# Nanobody swaps against a gamma-glutamylcyclotransferase family protein

A surface that mixes nonpolar and charged side chains poses a chemical problem: a binder gains by covering the former but pays for stripping water from the latter. The target here, a gamma-glutamylcyclotransferase family protein from Thermodesulfobacteriota, presented such a surface across its strands and loops. All structures and binding effects below were computed, not measured.

Target sequence: MKYYVFVYGTLRQGCSNHHLLKNARFLGRARTMEKYALYVDDFPYLYKEQPWSRIRGEVYEVDDDGFSRLDELENHPFWYQREKRAVILEGGVIMDVWVYFFPRAKGTLVNSGDYLASDLCCNR

Starting nanobody: EVQLVESGGGLVQPGRSLTLSCAASGFIFSIETMGWYRQAPGKQRELVAAINSVGTIYADSVKGRFTISRDNAKNSIYLQMNSLRPEDTALYYCAAYDSDGESEYWGQGTQVTVSS

Predicted starting complex, target first:
Amino acid sequence: MKYYVFVYGTLRQGCSNHHLLKNARFLGRARTMEKYALYVDDFPYLYKEQPWSRIRGEVYEVDDDGFSRLDELENHPFWYQREKRAVILEGGVIMDVWVYFFPRAKGTLVNSGDYLASDLCCNR
Amino acid sequence: EVQLVESGGGLVQPGRSLTLSCAASGFIFSIETMGWYRQAPGKQRELVAAINSVGTIYADSVKGRFTISRDNAKNSIYLQMNSLRPEDTALYYCAAYDSDGESEYWGQGTQVTVSS
Repeated sequence: MKYYVFVYGTLRQGCSNHHLLKNARFLGRARTMEKYALYVDDFPYLYKEQPWSRIRGEVYEVDDDGFSRLDELENHPFWYQREKRAVILEGGVIMDVWVYFFPRAKGTLVNSGDYLASDLCCNR
Repeated sequence: EVQLVESGGGLVQPGRSLTLSCAASGFIFSIETMGWYRQAPGKQRELVAAINSVGTIYADSVKGRFTISRDNAKNSIYLQMNSLRPEDTALYYCAAYDSDGESEYWGQGTQVTVSS
């Protein structure tokens, strides 16, 4: 079975956990159609209840094993809770994709909604 | 600059239908995607439906009841809302997104109230 996942943090290209997507098919860069708040502490935390910015990220197609590994990384449903949300890819494709949310604000707000644009990712 | 004007809102009984319209004007050449959002009192604004040249998407709560359409000749989008429920009560906004990925435009909203 195939799952479409929007990654906005450590799973993005160039980030510490991207290797977990090495067998996943990259569909493109994307941004969310709705606004959320991206916070960064020890990890990025996406808080859906605070509409601050559109979130930039990447969409990957994963199989059952890949999806299970992502749930393990995110400790779903105990730490992050995944829900489907609309994103728009570069090129205009609109998709419902799985997004891992955090149930509260945790850390420092990233005004742009782009984890890669924050120094927190690149200065580790 | 792009201007968006919504119309067609009103008070309707549960189970009835409404059609919302949104007309875009101004410098609309680079508009890639248009859509409908709604905001109920005390709730966040949420995506209802969106449309572009590639396709359409709907919120799960409205699938099978609402239909978005686009008339490129009139630079307009429409939202046909069937089988309306009290939880559909909200201020409905038209939105448009520039192909540059940065610019977004909003209308003033049109009220839909579903009540007995």

Numbering runs sequentially along each chain, without an antibody scheme. Every swap was made in the parent, meaning the best nanobody up to that round.

## Round 1: G101K

Lysine replaced G101 in CDR3. The starting design had no reliable pose, so the glycine's contacts were unknown. Variant G101K had lower predicted affinity than the parent. It could not be placed reliably either, leaving the loss unexplained.

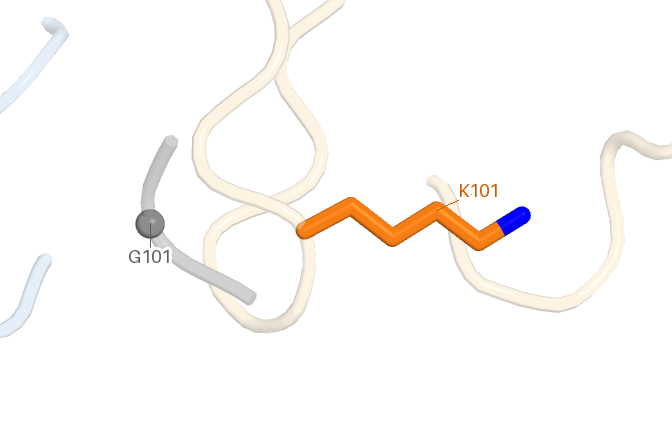
G101K with the parent overlaid on the new pose, old residue gray and new orange; target residues, blue elsewhere, are too distant to draw. The close-ups each come from a single predicted structure, whose polar contacts are dashed; the discussion ignores those that don't recur across predictions.

## Round 2: G55L

In CDR2, G55, also without known contacts, became leucine. As a result of this swap, predicted affinity decreased. No dependable pose emerged to show why.

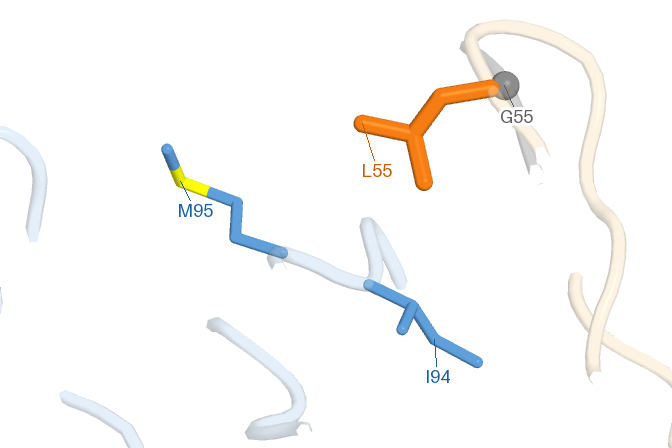
G55L near target I94 and M95, with the parent overlaid on the new pose.

## Round 3: G101E

Glutamate took the place of G101. According to the prediction, this variant bound worse than the parent, and its pose remained uncertain. Since lysine had also lost, the sign of the charge alone seemed an unlikely cause.

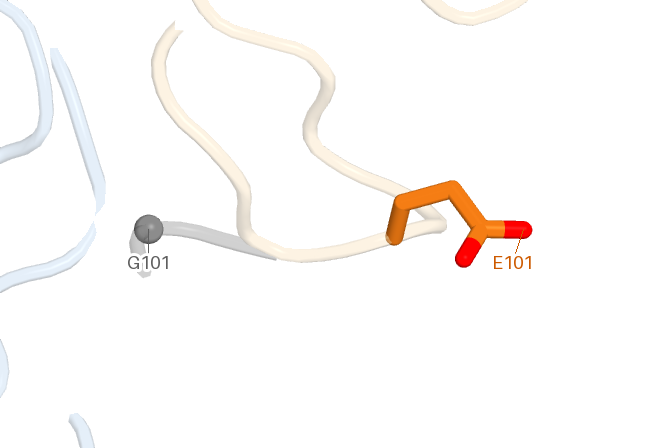
G101E with the parent overlaid on the new pose and no target residue within drawing distance.

## Round 4: V54S/Y97W/G101E

The same glutamate was combined with a small polar serine in CDR2 and a larger aromatic ring in CDR3. None of the old residues had established partners. The variant's modelled affinity was lower than the parent's. Without a trustworthy pose or separate tests of V54S and Y97W, the cause stayed open.

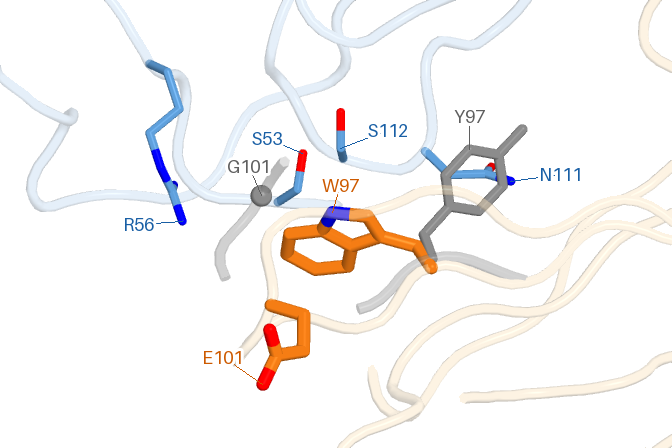
Y97W/G101E with target S53, R56, N111 and S112, the parent overlaid on the new pose.

## Round 5: G55A

G55 gained a methyl group. As a result of G55A, predicted affinity increased, and this variant became the parent. The nanobody now had a defined pose, with A55 just grazing target I94. So light a contact explained little; alanine may also have restrained the flexible CDR2 backbone.

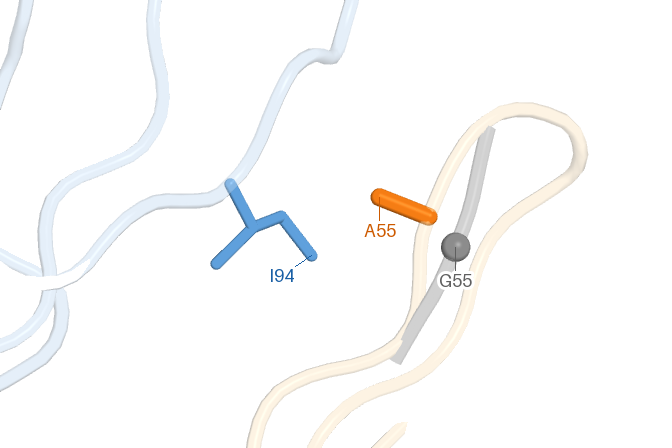
G55A beside target I94.

## Round 6: A55Y/I57Y

Tyrosines replaced A55, which grazed target I94, and I57, which rested on the target's strand residues A86, I94, M95 and D96. According to the prediction, the variant bound far better than the parent, and both swaps were kept.

Y55 lay against target V93 and I94. Y57 covered target A86, I94 and D96 and hydrogen-bonded to that aspartate. Elsewhere, framework Q44 gained a hydrogen bond to target E49, while binder E104 lost its salt bridge to target R54. A ring tipped with a hydroxyl plausibly suited this nonpolar patch with an acidic edge, though neither swap was tested alone.

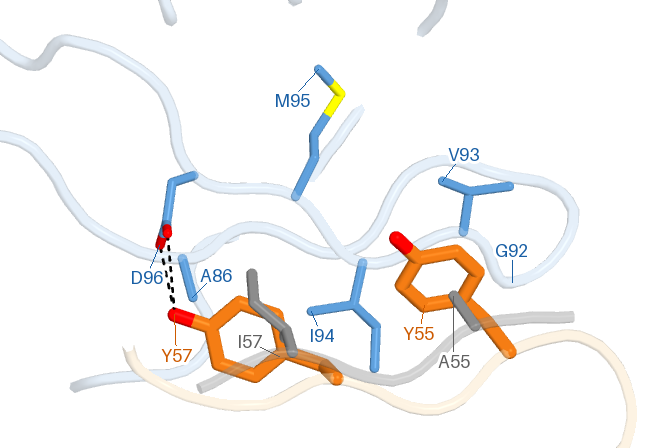
A55Y/I57Y with target A86 and G92 through D96.

## Round 7: Y97L

Y97 in CDR3, which leaned on target R54, became leucine. Variant Y97L had far lower predicted affinity than the parent and no reliable pose. Leucine probably made a poor neighbor for arginine, offering neither an aromatic face nor a polar group.

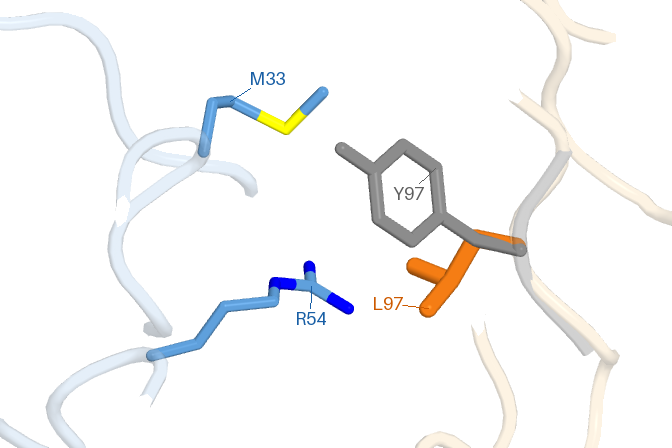
Y97L overlaid on the parent's pose, with target M33 and R54.

## Round 8: G101Q

Glutamine replaced G101, whose backbone hydrogen-bonded to target R31. As a result, computed affinity fell sharply. The nanobody adopted a different pose, in which Q101 had no consistent target contact. The swap may have altered the loop shape that presented the backbone to the arginine.

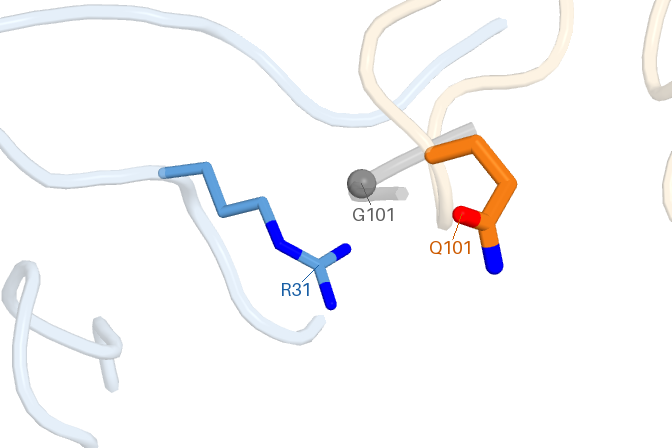
G101Q with target R31.

## Round 9: N52S/G101E

Serine replaced N52 in CDR2, which hydrogen-bonded to the backbone of target G92, and glutamate replaced G101, the partner of target R31. The variant was predicted to bind far worse than the parent.

Yet both hydrogen bonds survived. E101 also formed a backbone hydrogen bond and a salt bridge with target R54 and lay against target I88. These apparently favorable contacts did not explain the loss.

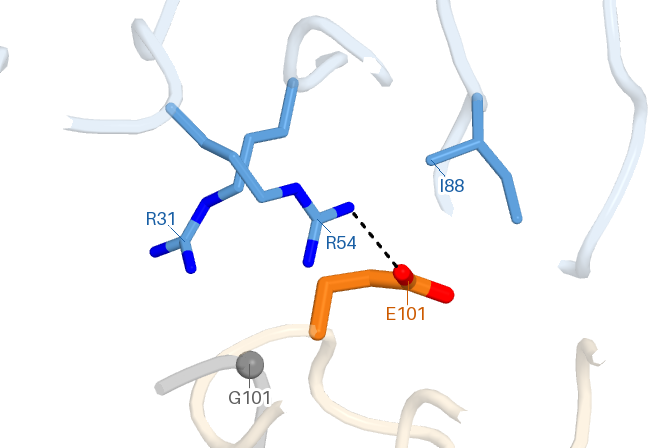
G101E with target R31, R54 and I88.

## Round 10: E102K/E104W

In CDR3, lysine replaced E102, which brushed target R31 and R56, and tryptophan replaced E104, which formed a salt bridge with target K35. The variant's predicted affinity was far below the parent's, and its pose was unresolved. Removing both acids and adding a positive charge probably mismatched this basic part of the target.

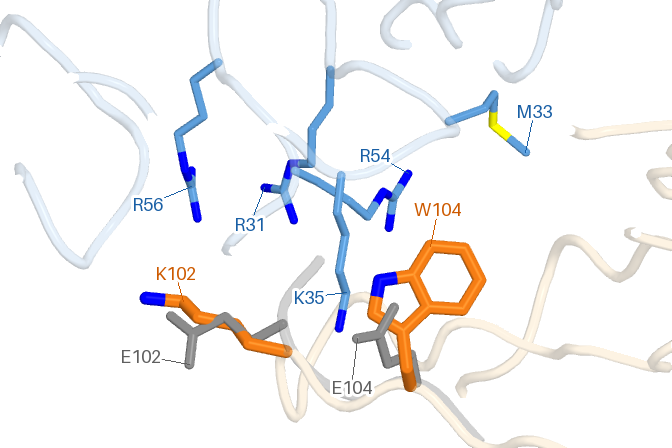
E102K/E104W overlaid on the parent's pose, with target R31, M33, K35, R54 and R56.

## Round 11: T33V

T33 in CDR1, in light contact with target I88 and I94, became valine. As a result of T33V, predicted affinity increased, and the swap was carried forward.

V33 nestled against target M33 and I88. In CDR2, Y55 traded contact with target I94 for target G92, which binder V54 released. Exchanging a hydroxyl for a methyl likely suited the nonpolar surroundings with little change in size.

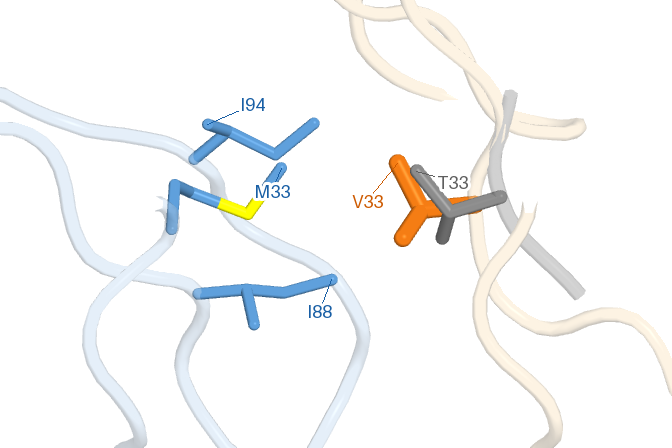
T33V with target M33, I88 and I94.

## Round 12: E32D/V33I/Y97D

These swaps shortened E32, enlarged V33 and made position 97 acidic. E32 had paired with target R31 and touched target I88, while V33 had contacted target M33 and I88. Y97 had rested on target M33 and R54, hydrogen-bonding to the methionine's backbone. According to the prediction, the variant bound worse than the parent.

D32 had no lasting contact, I33 met target M33 and I94, and both D97 and binder E104 formed salt bridges with target R54. Binder D100 gained a backbone hydrogen bond to target R56. The gains perhaps failed to offset the lost glutamate and tyrosine contacts, but no single swap could be blamed.

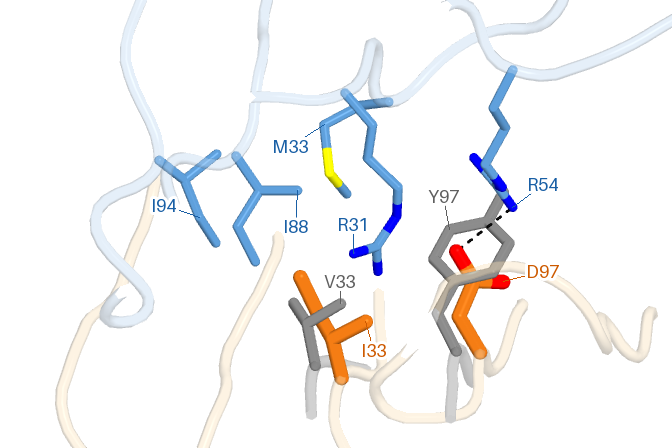
V33I/Y97D with target R31, M33, R54, I88 and I94.

## Round 13: E32W/Y55N/G101D

Tryptophan replaced E32, the partner of target R31 and I88, and asparagine replaced Y55, which lay on target G92 and V93. Aspartate replaced G101, which in this parent made a backbone hydrogen bond to target R56. The variant had higher predicted affinity than the parent and succeeded it.

N55 hydrogen-bonded to the backbone of target I94, whereas W32 and D101 had no persistent target contacts. Binder V54 settled onto target G92 and V93, binder V33 moved from target M33 and I88 to I94, and binder Q44 lost a hydrogen bond to target E49. Asparagine's amide may have helped by pairing with the strand backbone, but its contribution was not isolated.

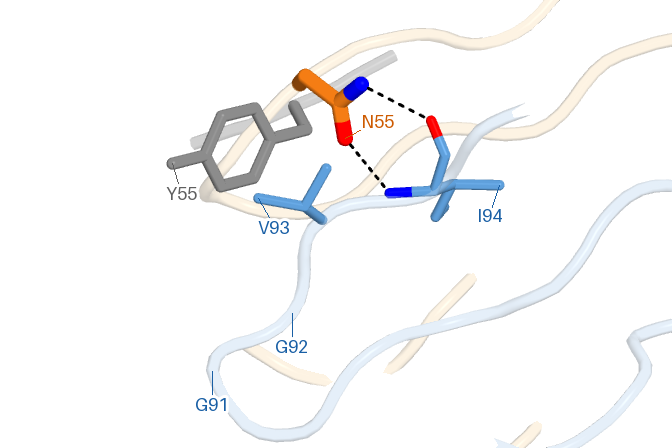
Y55N with target G91, G92, V93 and I94.

## Round 14: Y97E

Y97, now hydrogen-bonded to target R31 and resting on target R54, became glutamate. With this swap, predicted affinity roughly held, and the parent was retained.

E97 formed salt bridges with both arginines and still lay against target R54, while binder V33 lost touch with target I94. Charge pairing apparently could stand in for the tyrosine's contacts, an option leucine had lacked.

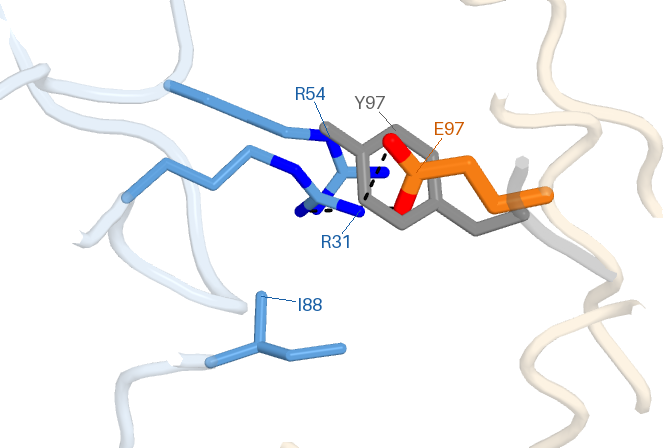
Y97E with target R31, R54 and I88.

## Round 15: A50L/V54Y/E104Y

Larger side chains replaced A50, which grazed target I94; V54, which sat on target G92 and V93; and E104, now salt-bridged to target K35 and R54. According to the prediction, the variant bound far worse than the parent. It had no dependable pose, so crowding in CDR2 and lost charge pairing were only possible explanations.

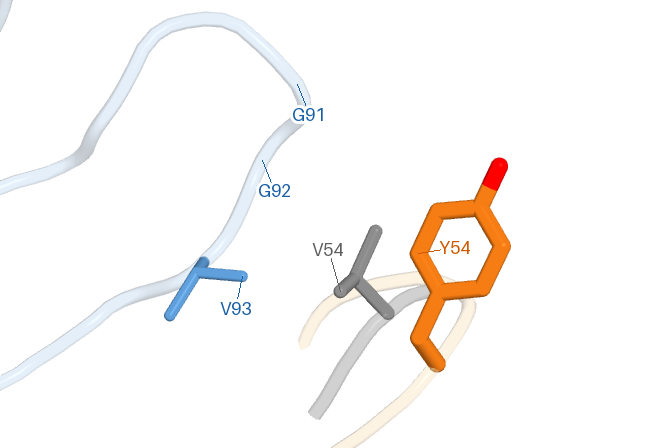
V54Y overlaid on the parent's pose, with target G91, G92 and V93.

## Round 16: N52D/S99R/E104M

Aspartate replaced N52, hydrogen-bonded to the backbone of target G92. Arginine replaced S99, which had a backbone hydrogen bond to target R31, and methionine replaced E104, the partner of target K35 and R54. The variant's computed affinity was far lower than the parent's, and its placement was uncertain. A less acidic CDR3 probably suited the basic patch poorly, although N52D could also have contributed.

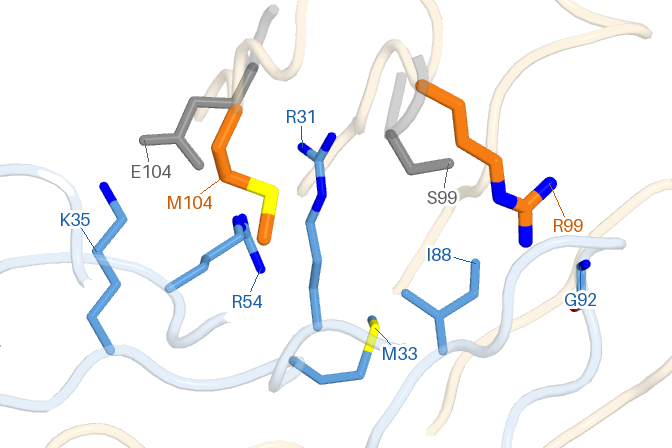
S99R/E104M overlaid on the parent's pose, with target residues including R31, K35 and R54.

## Round 17: N52I/N55I/Y57K

Isoleucines replaced N52 and N55, which hydrogen-bonded to the target backbone at G92 and I94. Lysine replaced Y57, which covered target A86, I94, M95 and D96 and hydrogen-bonded to the last. As a result, predicted affinity dropped steeply, and no reliable pose remained. The likely cause was some combination of losing the ring and losing the amides, since isoleucine side chains cannot form hydrogen bonds.

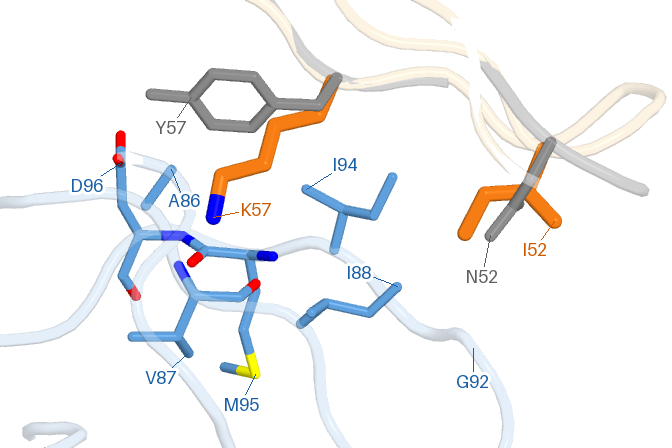
N52I/Y57K overlaid on the parent's pose, with target residues including A86, G92, I94 and D96.

## The final design and what the predictions favored

The best design was the round 13 variant, carrying E32W/T33V/G55N/I57Y/G101D. Its predicted affinity was far higher than the start's, and its interface was modelled with confidence.

Final nanobody: EVQLVESGGGLVQPGRSLTLSCAASGFIFSIWVMGWYRQAPGKQRELVAAINSVNTYYADSVKGRFTISRDNAKNSIYLQMNSLRPEDTALYYCAAYDSDDESEYWGQGTQVTVSS

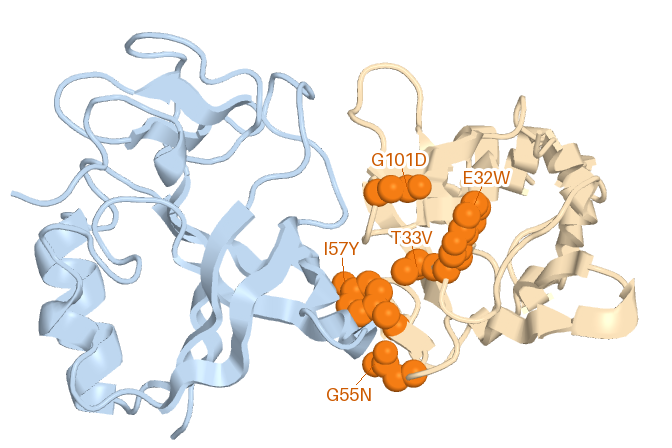
The final complex, target pale blue and binder pale orange, with side chains that differ from the start as orange spheres.

The predictions favored a binder that combined nonpolar contact with hydrogen bonds along target G92 through D96. That meant tyrosine at binder position 57, compact valines at 33 and 54, and asparagines at 52 and 55 to meet the target backbone. Of these, only V33 was supported by a single swap. In the final model, framework Y37 and L47 extended the interface to target M33 and E34, and framework Q44 to target K48 and E49.

Opposite target R31, K35, R54 and R56, the predictions favored an acidic CDR3, with glutamates at 102 and 104 and either tyrosine or glutamate at 97. They disfavored leucine at 97 and combinations that removed E104 or stripped CDR2 of its amides and ring. Binder position 101 called for caution: lysine, glutamate and glutamine each lowered predicted affinity, and aspartate was accepted only alongside other swaps.